# Interface edits in a minibinder against a DNA repair methyltransferase

The starting design is an 81-residue minibinder that rests three helices against methylated-DNA--[protein]-cysteine S-methyltransferase from Gammaproteobacteria. All structures, and all judgments of whether binding rises, falls or holds, are computed rather than measured.

Target: MDDEFAQQLYAWLAQVPAGHVVTYGQLAALIGRPQGARWVGHRLSRLPPGSGLPWHRVVNASGRSSLPLDKGGSNRQLRLLQREGVVATAGRVSLKRYRWQP

Starting design: MSEKEYRKLLEEELEEFLKKNPPSEKQLKSWRKTLLKYYRTLRKLYKSSSPEMRRRVRRHLRIVLTTIKRIEKLEERRRRQ

A model of the two together, with the target as the first chain:
Amino acid sequence: MDDEFAQQLYAWLAQVPAGHVVTYGQLAALIGRPQGARWVGHRLSRLPPGSGLPWHRVVNASGRSSLPLDKGGSNRQLRLLQREGVVATAGRVSLKRYRWQP
Amino acid sequence: MSEKEYRKLLEEELEEFLKKNPPSEKQLKSWRKTLLKYYRTLRKLYKSSSPEMRRRVRRHLRIVLTTIKRIEKLEERRRRQ
Repeated sequence: MDDEFAQQLYAWLAQVPAGHVVTYGQLAALIGRPQGARWVGHRLSRLPPGSGLPWHRVVNASGRSSLPLDKGGSNRQLRLLQREGVVATAGRVSLKRYRWQP
Repeated sequence: MSEKEYRKLLEEELEEFLKKNPPSEKQLKSWRKTLLKYYRTLRKLYKSSSPEMRRRVRRHLRIVLTTIKRIEKLEERRRRQ
């Protein structure tokens, strides 16, 4: 069951386009596990940095980075987003402006 | 951003990260195993997907395979050092 949710998580995340973000809760809802935002966060924290999966496009509900320091932390995530045209103000990404609406 | 530009961005970012945080041989093996599982997951998704989704999944299959090869090369360099 967790492997099936992981498969759906990866599939949905792979579709998030550059210039957009999603939240952990949004991904959890898309995979059919709407209360699983923490599970999503934990799962994504285990991805290798070179997976090609756009983990950097995932932010928390306040539009802030939750990326652990051992993966480069908030600075690395925000730099990647900035290269895609997603601008953060005081460390927060505007969900009204940038959230992907599939 | 084109798909080629995105791949180049990911490559540059990975190299920068790895210079700052050189992974152990154990971490490289763990990453390779995780990428192989992700690859198998994408293959299953490909077979059950619409034509539009298949195109996106195929692109990720290429990225994952390329990354697995890079991880294998890094594992070889680690054993030499």

Binder helix 1 meets target Pro49, His56 and Arg76. Helix 2 lies across target Tyr10 and the loop from Pro48 to Leu53, while helix 3 hydrogen-bonds to the target backbone at Ala14 and Gly50. Each step edits the best design so far, called the reference, and is compared with it.

## Step 1

Were the binder to take on Tyr6Phe and Thr41Lys, the predicted result would be weaker binding. In the reference, binder Tyr6 rests on target His56 and binder Thr41 grazes target Gln7. The variant cannot be placed reliably, so the cost of the lost hydroxyl cannot be separated from that of the added charge. Neither edit is kept.

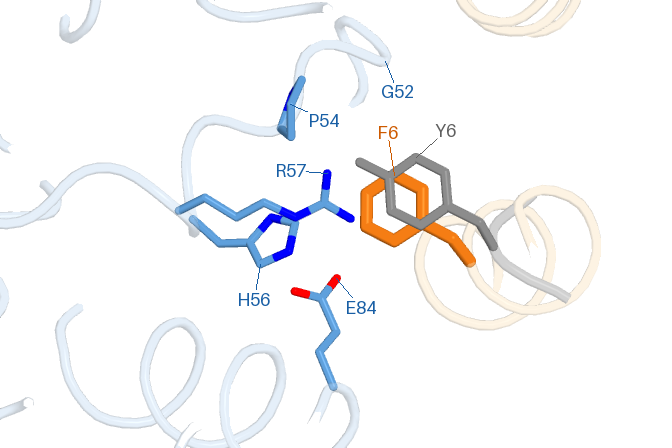
Tyr6Phe near target Pro54, His56 and Arg57, with the old side chain gray, the new one orange and target residues blue. The close-ups each come from a single predicted structure, whose polar contacts are dashed; only those that persist from model to model count as bonds in the text.

## Step 2

The computed effect of Glu13Asp on binding is neutral. Either acid on helix 1 lies against target Arg76 and forms a salt bridge, suggesting that the flexible arginine accommodates a shorter partner. The reference retains Glu13.

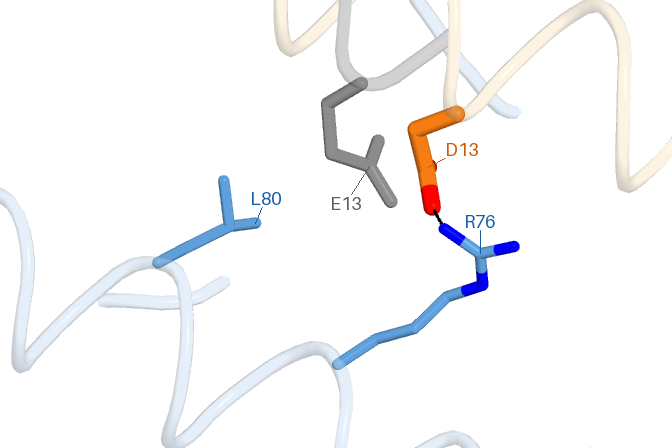
Glu13Asp beside target Arg76 and Leu80.

## Step 3

Leu14Ile, Tyr38Arg and Arg56Lys yield a binder expected to grip less firmly than the reference. Beforehand, binder Leu14 touches target Pro49, binder Tyr38 covers target Tyr10 and Leu53, and binder Arg56 skims target Gln15. No dependable pose emerges afterward. Replacing a packed ring with a charge is a plausible cause, though not isolated here, and the edits are dropped.

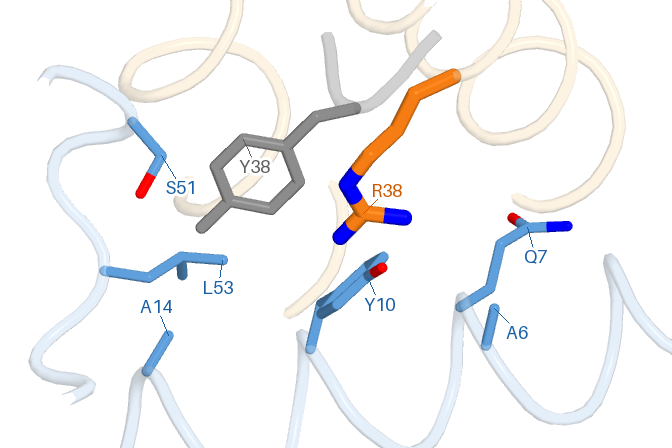
Tyr38Arg with target Gln7, Tyr10 and Leu53.

## Step 4

With Leu9Ile and Thr41Val, the predicted result is a large improvement in binding. On helix 1, Ile9 settles against target Leu80 and Arg83, which leucine hardly reached. On helix 2, Val41 turns a marginal contact with target Gln7 into packing against Gln7, Tyr10 and Ala11. Exchanging a hydroxyl for a methyl probably suits this partly nonpolar patch, but the credit belongs to the pair. Both enter the reference.

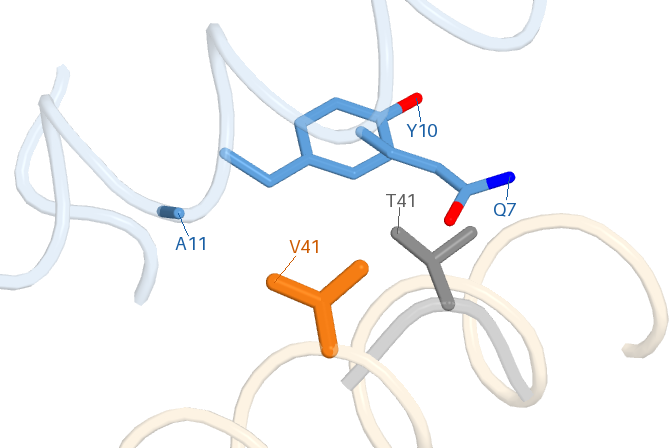
Thr41Val facing target Gln7, Tyr10 and Ala11.

## Step 5

The modelled effect of Ile9Gln, Tyr38Gln and Ile63His on binding is detrimental. Binder Gln9 trades packing for a hydrogen bond to target Arg83, binder His63 meets target Gly52, and binder Glu13 loses its packing against target Arg76. Binder Gln38 still touches target Tyr10 and Leu53, although an amide may cover them less well than a ring. The reference stands.

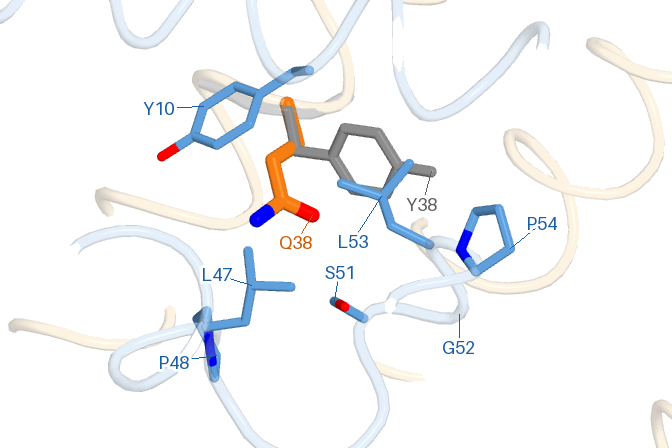
Tyr38Gln among target Tyr10, Pro48 and Leu53.

## Step 6

Leu35Arg, Arg56Lys and His60Met give a binder predicted to hold far less firmly, and are discarded. In the reference, binder Leu35 lies on target Pro48 and Ser51. Binder Arg56 hydrogen-bonds to the target backbone at Gln15, as binder His60 does at Ala14 and Gly52. The variant's placement is uncertain, but methionine cannot replace those histidine bonds, and arginine brings charge to a packing site.

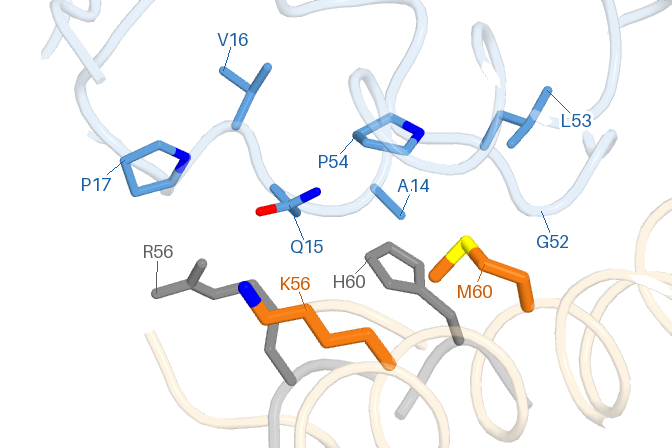
His60Met and Arg56Lys near target Ala14, Gln15, Pro17 and Gly52.

## Step 7

Were the binder to adopt Leu42Tyr and His60Asn, a large loss of binding would be expected. Binder Leu42 only brushes target Ala14, where binder His60 both packs and hydrogen-bonds. Tyrosine might crowd this spot and asparagine might fall short of it, but there is no trustworthy pose to confirm either idea. Neither edit is retained.

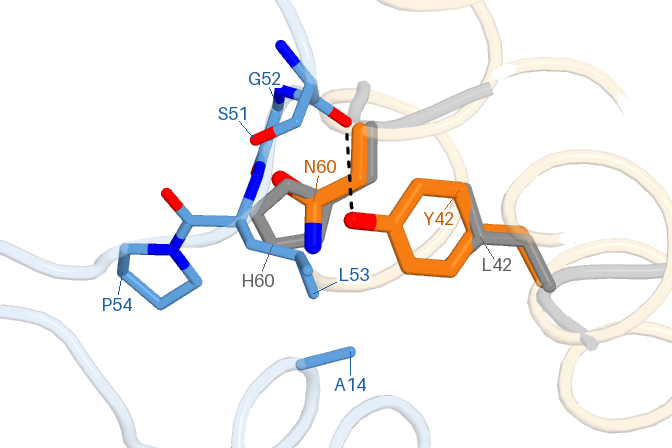
His60Asn and Leu42Tyr beside target Ala14, Gly52 and Pro54.

## Step 8

The predicted effect of Ile9Glu, Phe17Tyr and Lys37Val on binding is favorable. Binder Glu9 forms salt bridges with target Arg79 and Arg83 while still touching Leu80, and binder Tyr17 stays on target Pro49. Binder position 37 gives up a salt bridge with target Asp3 to pack against target Gln7 and Tyr10. Charge pairing on helix 1 and nonpolar contact on helix 2 may both contribute. All three edits are carried forward.

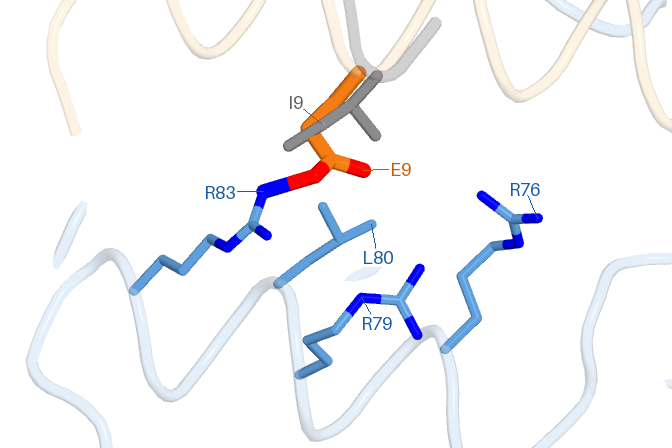
Ile9Glu with target Arg76, Arg79, Leu80 and Arg83.

## Step 9

Tyr38Arg yields a binder computed to grip far less firmly than the reference. The ring that lay against target Tyr10 and Leu53 is gone, and the binder finds no well-defined position. Because the edit is made alone, it supports the inference that this hydrophobic patch suits an aromatic ring much better than a flexible cation. Binder Tyr38 stays.

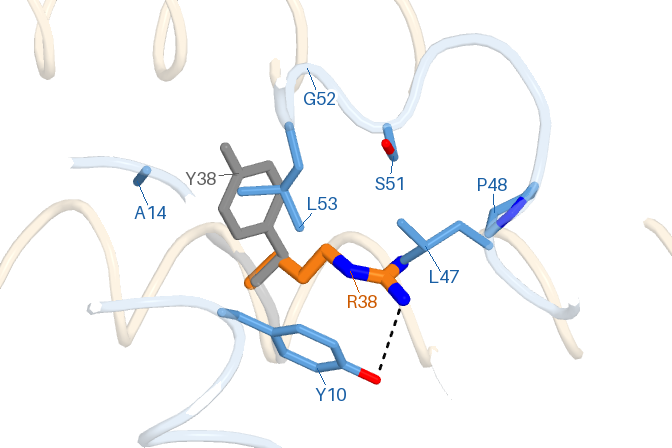
Tyr38Arg near target Tyr10, Leu47 and Leu53.

## Step 10

Were the binder to take on Thr34Glu, the modelled result would be improved binding. Threonine at this helix 2 position touches only target Pro48. Glutamate hydrogen-bonds to target Tyr10, forms a salt bridge with Arg43 and lies along Tyr10, Arg46 and Leu47. Its length and charge apparently reach partners that threonine cannot. Elsewhere, helix 1 gains contacts with target Pro49, Gly50 and Asp70, while binder Trp31 leaves target Pro49 and binder Val37 leaves target Gln7. Glu34 joins the reference.

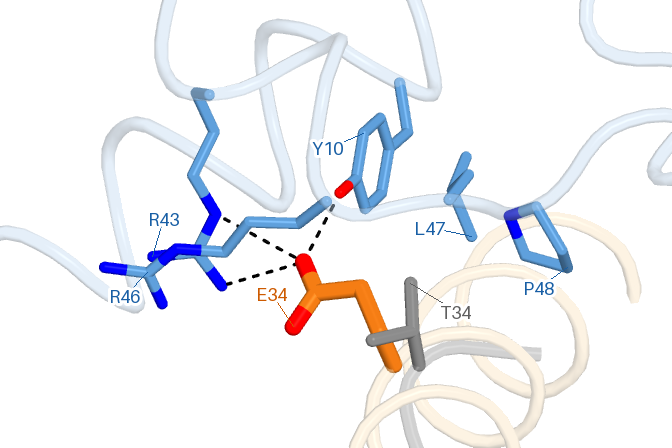
Thr34Glu among target Tyr10, Arg43, Arg46, Leu47 and Pro48.

## Step 11

The computed effect of Glu13Leu, Tyr38Thr and Arg56Trp on binding is strongly detrimental. Binder Leu13 cannot keep the salt bridge to target Arg76, and binder Thr38 reaches target Leu53 but no longer Tyr10. Binder Trp56 bonds to the target backbone at Ala14 instead of Gln15, while binder His60 loses its own bond to Ala14. Any of these changes may matter, and none is kept.

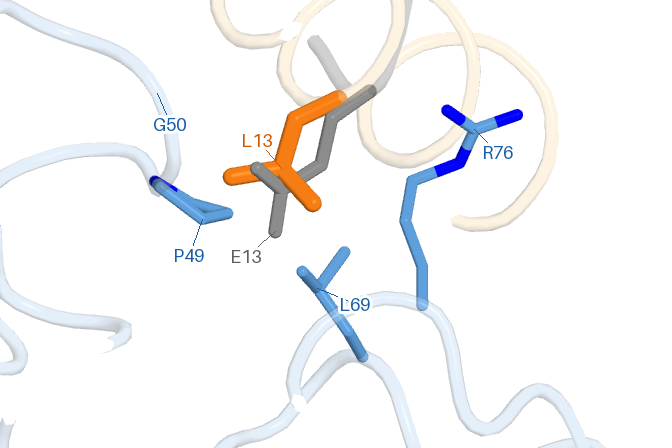
Glu13Leu near target Pro49 and Arg76, with the old binder overlaid on the new pose.

## Step 12

Glu13Ile and Ile63Met produce a binder predicted to hold about as firmly as the reference, which is unchanged. Binder Ile13 loses the salt bridge but extends its packing to target Lys71 and Gly72, and binder Met63 meets target Gly52. Binder Glu9 and Glu16 now pair with target Arg76, which may compensate for the missing acid.

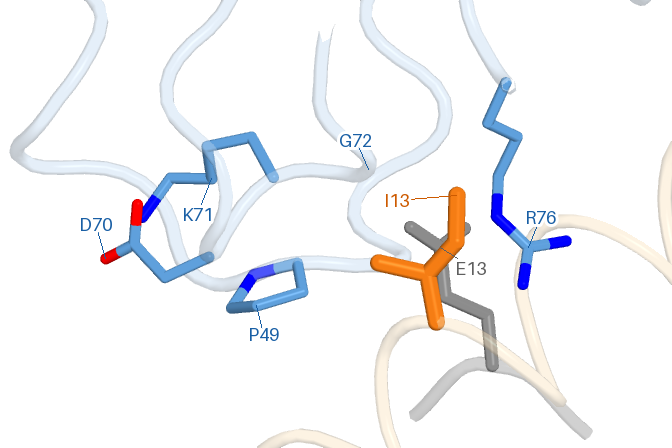
Glu13Ile beside target Pro49, Lys71, Gly72 and Arg76.

## Step 13

With Leu45Ala and His60Gln, the expected result is a large loss of binding. Binder Ala45 no longer reaches target Gln15. Binder Gln60 bonds to the backbone of target Gly52, but lacks histidine's bond to Ala14 and its packing on Ala14 and Pro54. Contacts with target Pro49 and Gly50 also loosen, suggesting a disturbance beyond the edited sites. Both edits are set aside.

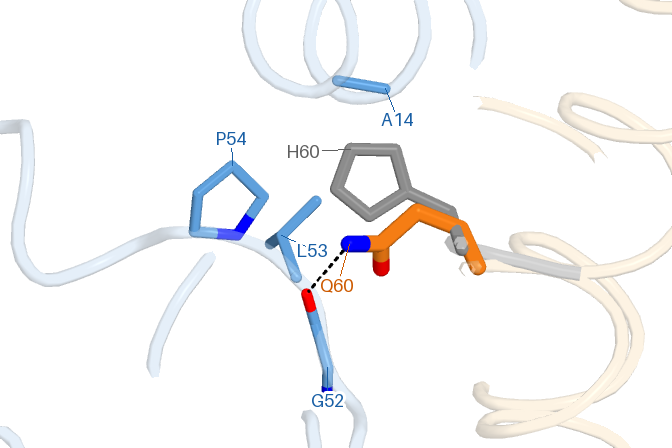
His60Gln with target Ala14, Gly52 and Pro54.

## Step 14

The modelled effect of Leu35Phe, Met53Gly and Thr67Asn on binding is unfavorable. Binder Phe35 keeps leucine's target partners, Leu47, Pro48 and Ser51. Binder Gly53 abandons target Gln15, as does the hydrogen bond from binder Arg56, and binder Asn67 shifts a backbone bond from target Gly50 to Ser51. Glycine may also destabilize helix 3. The reference remains.

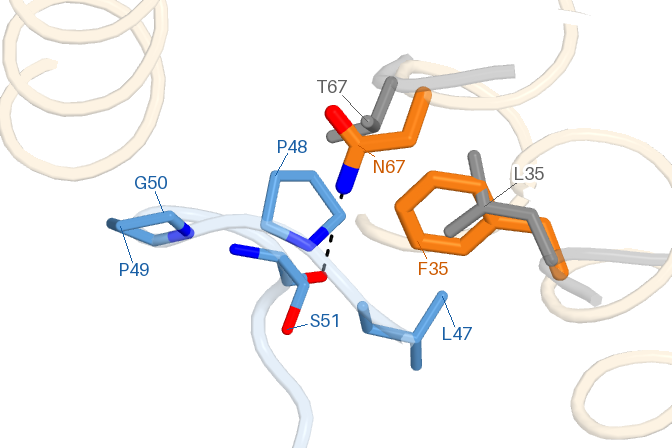
Leu35Phe and Thr67Asn along target Leu47 to Ser51.

## Step 15

Glu9Asn and Glu34Gln yield a binder expected to grip less firmly, and are not adopted. Binder Asn9 scarcely reaches target Arg83. Binder Gln34 holds target Arg43 by a hydrogen bond in place of a salt bridge, and loses target Tyr10, Arg46 and Leu47. Since glutamine is close to glutamate in size, charge probably helps seat this side chain.

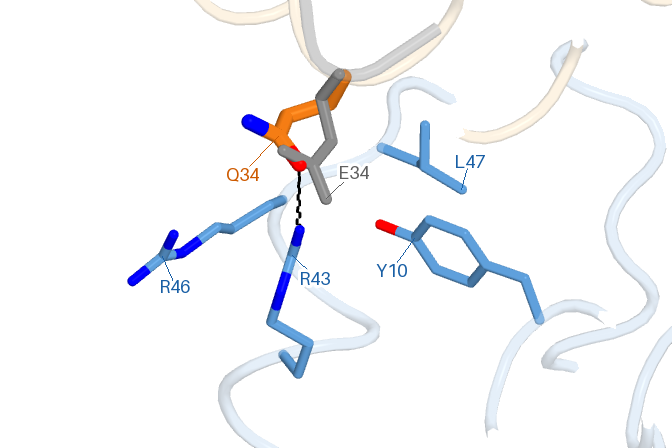
Glu34Gln near target Tyr10, Arg43, Arg46 and Leu47.

## Step 16

Were the binder to acquire Trp31Phe and Val41Lys, predicted binding would fall sharply. In the reference, binder Trp31 rests on target Pro48 and binder Val41 fits against target Gln7, Tyr10 and Ala11. As in step 1, a variant with Lys41 has no reliable pose. The site may exclude a long, charged side chain, though lysine is not tested alone. Both edits are dropped.

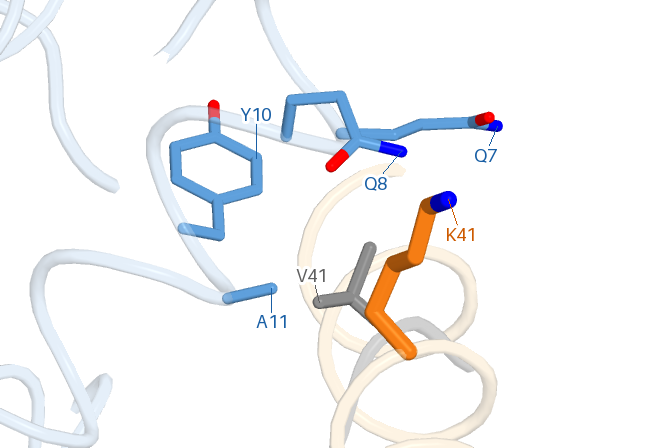
Val41Lys facing target Gln7, Tyr10 and Ala11.

## Step 17

The computed effect of Glu9Phe on binding is neutral. The salt bridge to target Arg83 gives way to packing against target Leu80, which binder Met1 also gains. Nonpolar contact seems able to stand in for charge pairing on this mixed surface. The reference keeps Glu9.

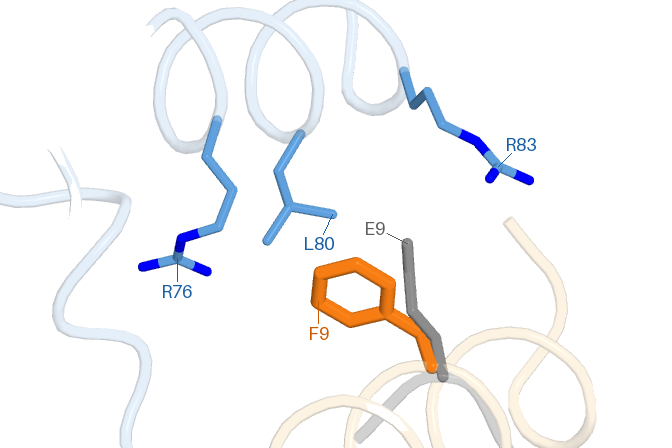
Glu9Phe beside target Arg76, Leu80 and Arg83.

## Step 18

Trp31Phe and Glu34Thr give a binder predicted to grip far less firmly, and neither is kept. Binder Phe31 still touches target Pro48. Binder Thr34 retains target Arg46 and Leu47 but loses Tyr10 and Arg43. Reversing step 10 probably explains part of the decline, and the smaller ring may add to it.

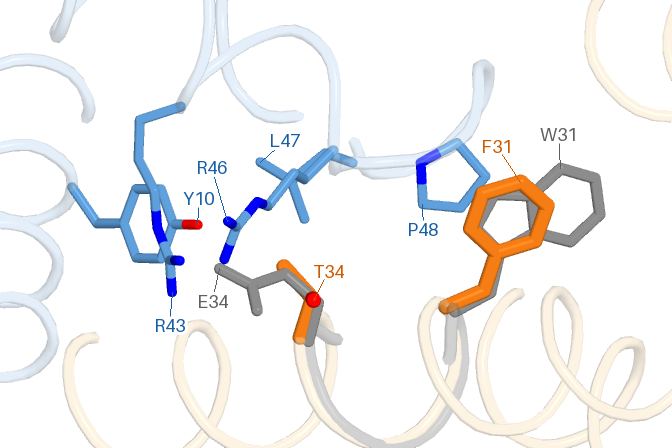
Glu34Thr and Trp31Phe with target Tyr10, Arg43, Arg46 and Pro48.

## The final design and what the target favors

The best design is the reference from step 10. It carries Leu9Glu, Phe17Tyr, Thr34Glu, Lys37Val and Thr41Val, has a confidently modelled interface, and is predicted to bind far better than the start.

Final design: MSEKEYRKELEEELEEYLKKNPPSEKQLKSWRKELLVYYRVLRKLYKSSSPEMRRRVRRHLRIVLTTIKRIEKLEERRRRQ

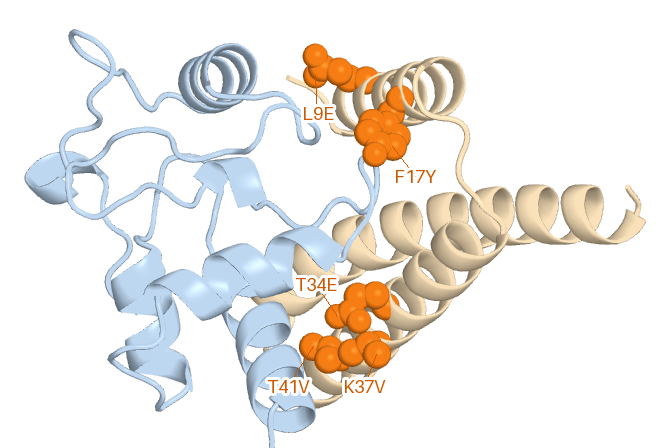
The final complex, with the target pale blue, the binder pale orange and side chains that differ from the start as orange spheres.

The predictions favor a helix 2 fitted around target Tyr10. Single edits support an aromatic residue at binder position 38 and a glutamate at 34 that reaches target Arg43. Combined edits suggest compact nonpolar residues at binder positions 37 and 41, and retaining binder Trp31 and Leu35 against target Pro48.

On helix 3, they favor keeping His60, Arg56 and Thr67, which hydrogen-bond to the target backbone, although none is edited alone. Helix 1 appears more permissive: positions 9 and 13 suit acids facing the target's arginines, but can accept hydrophobic residues when other contacts compensate.

The changes to avoid, by these predictions, are arginine at binder position 38 and loss of the acid at 34. With less certainty, they also include positive charge at binder positions 35 or 41, smaller polar residues at 38, replacement of His60, and truncation of Leu45 or Met53 where they meet target Gln15.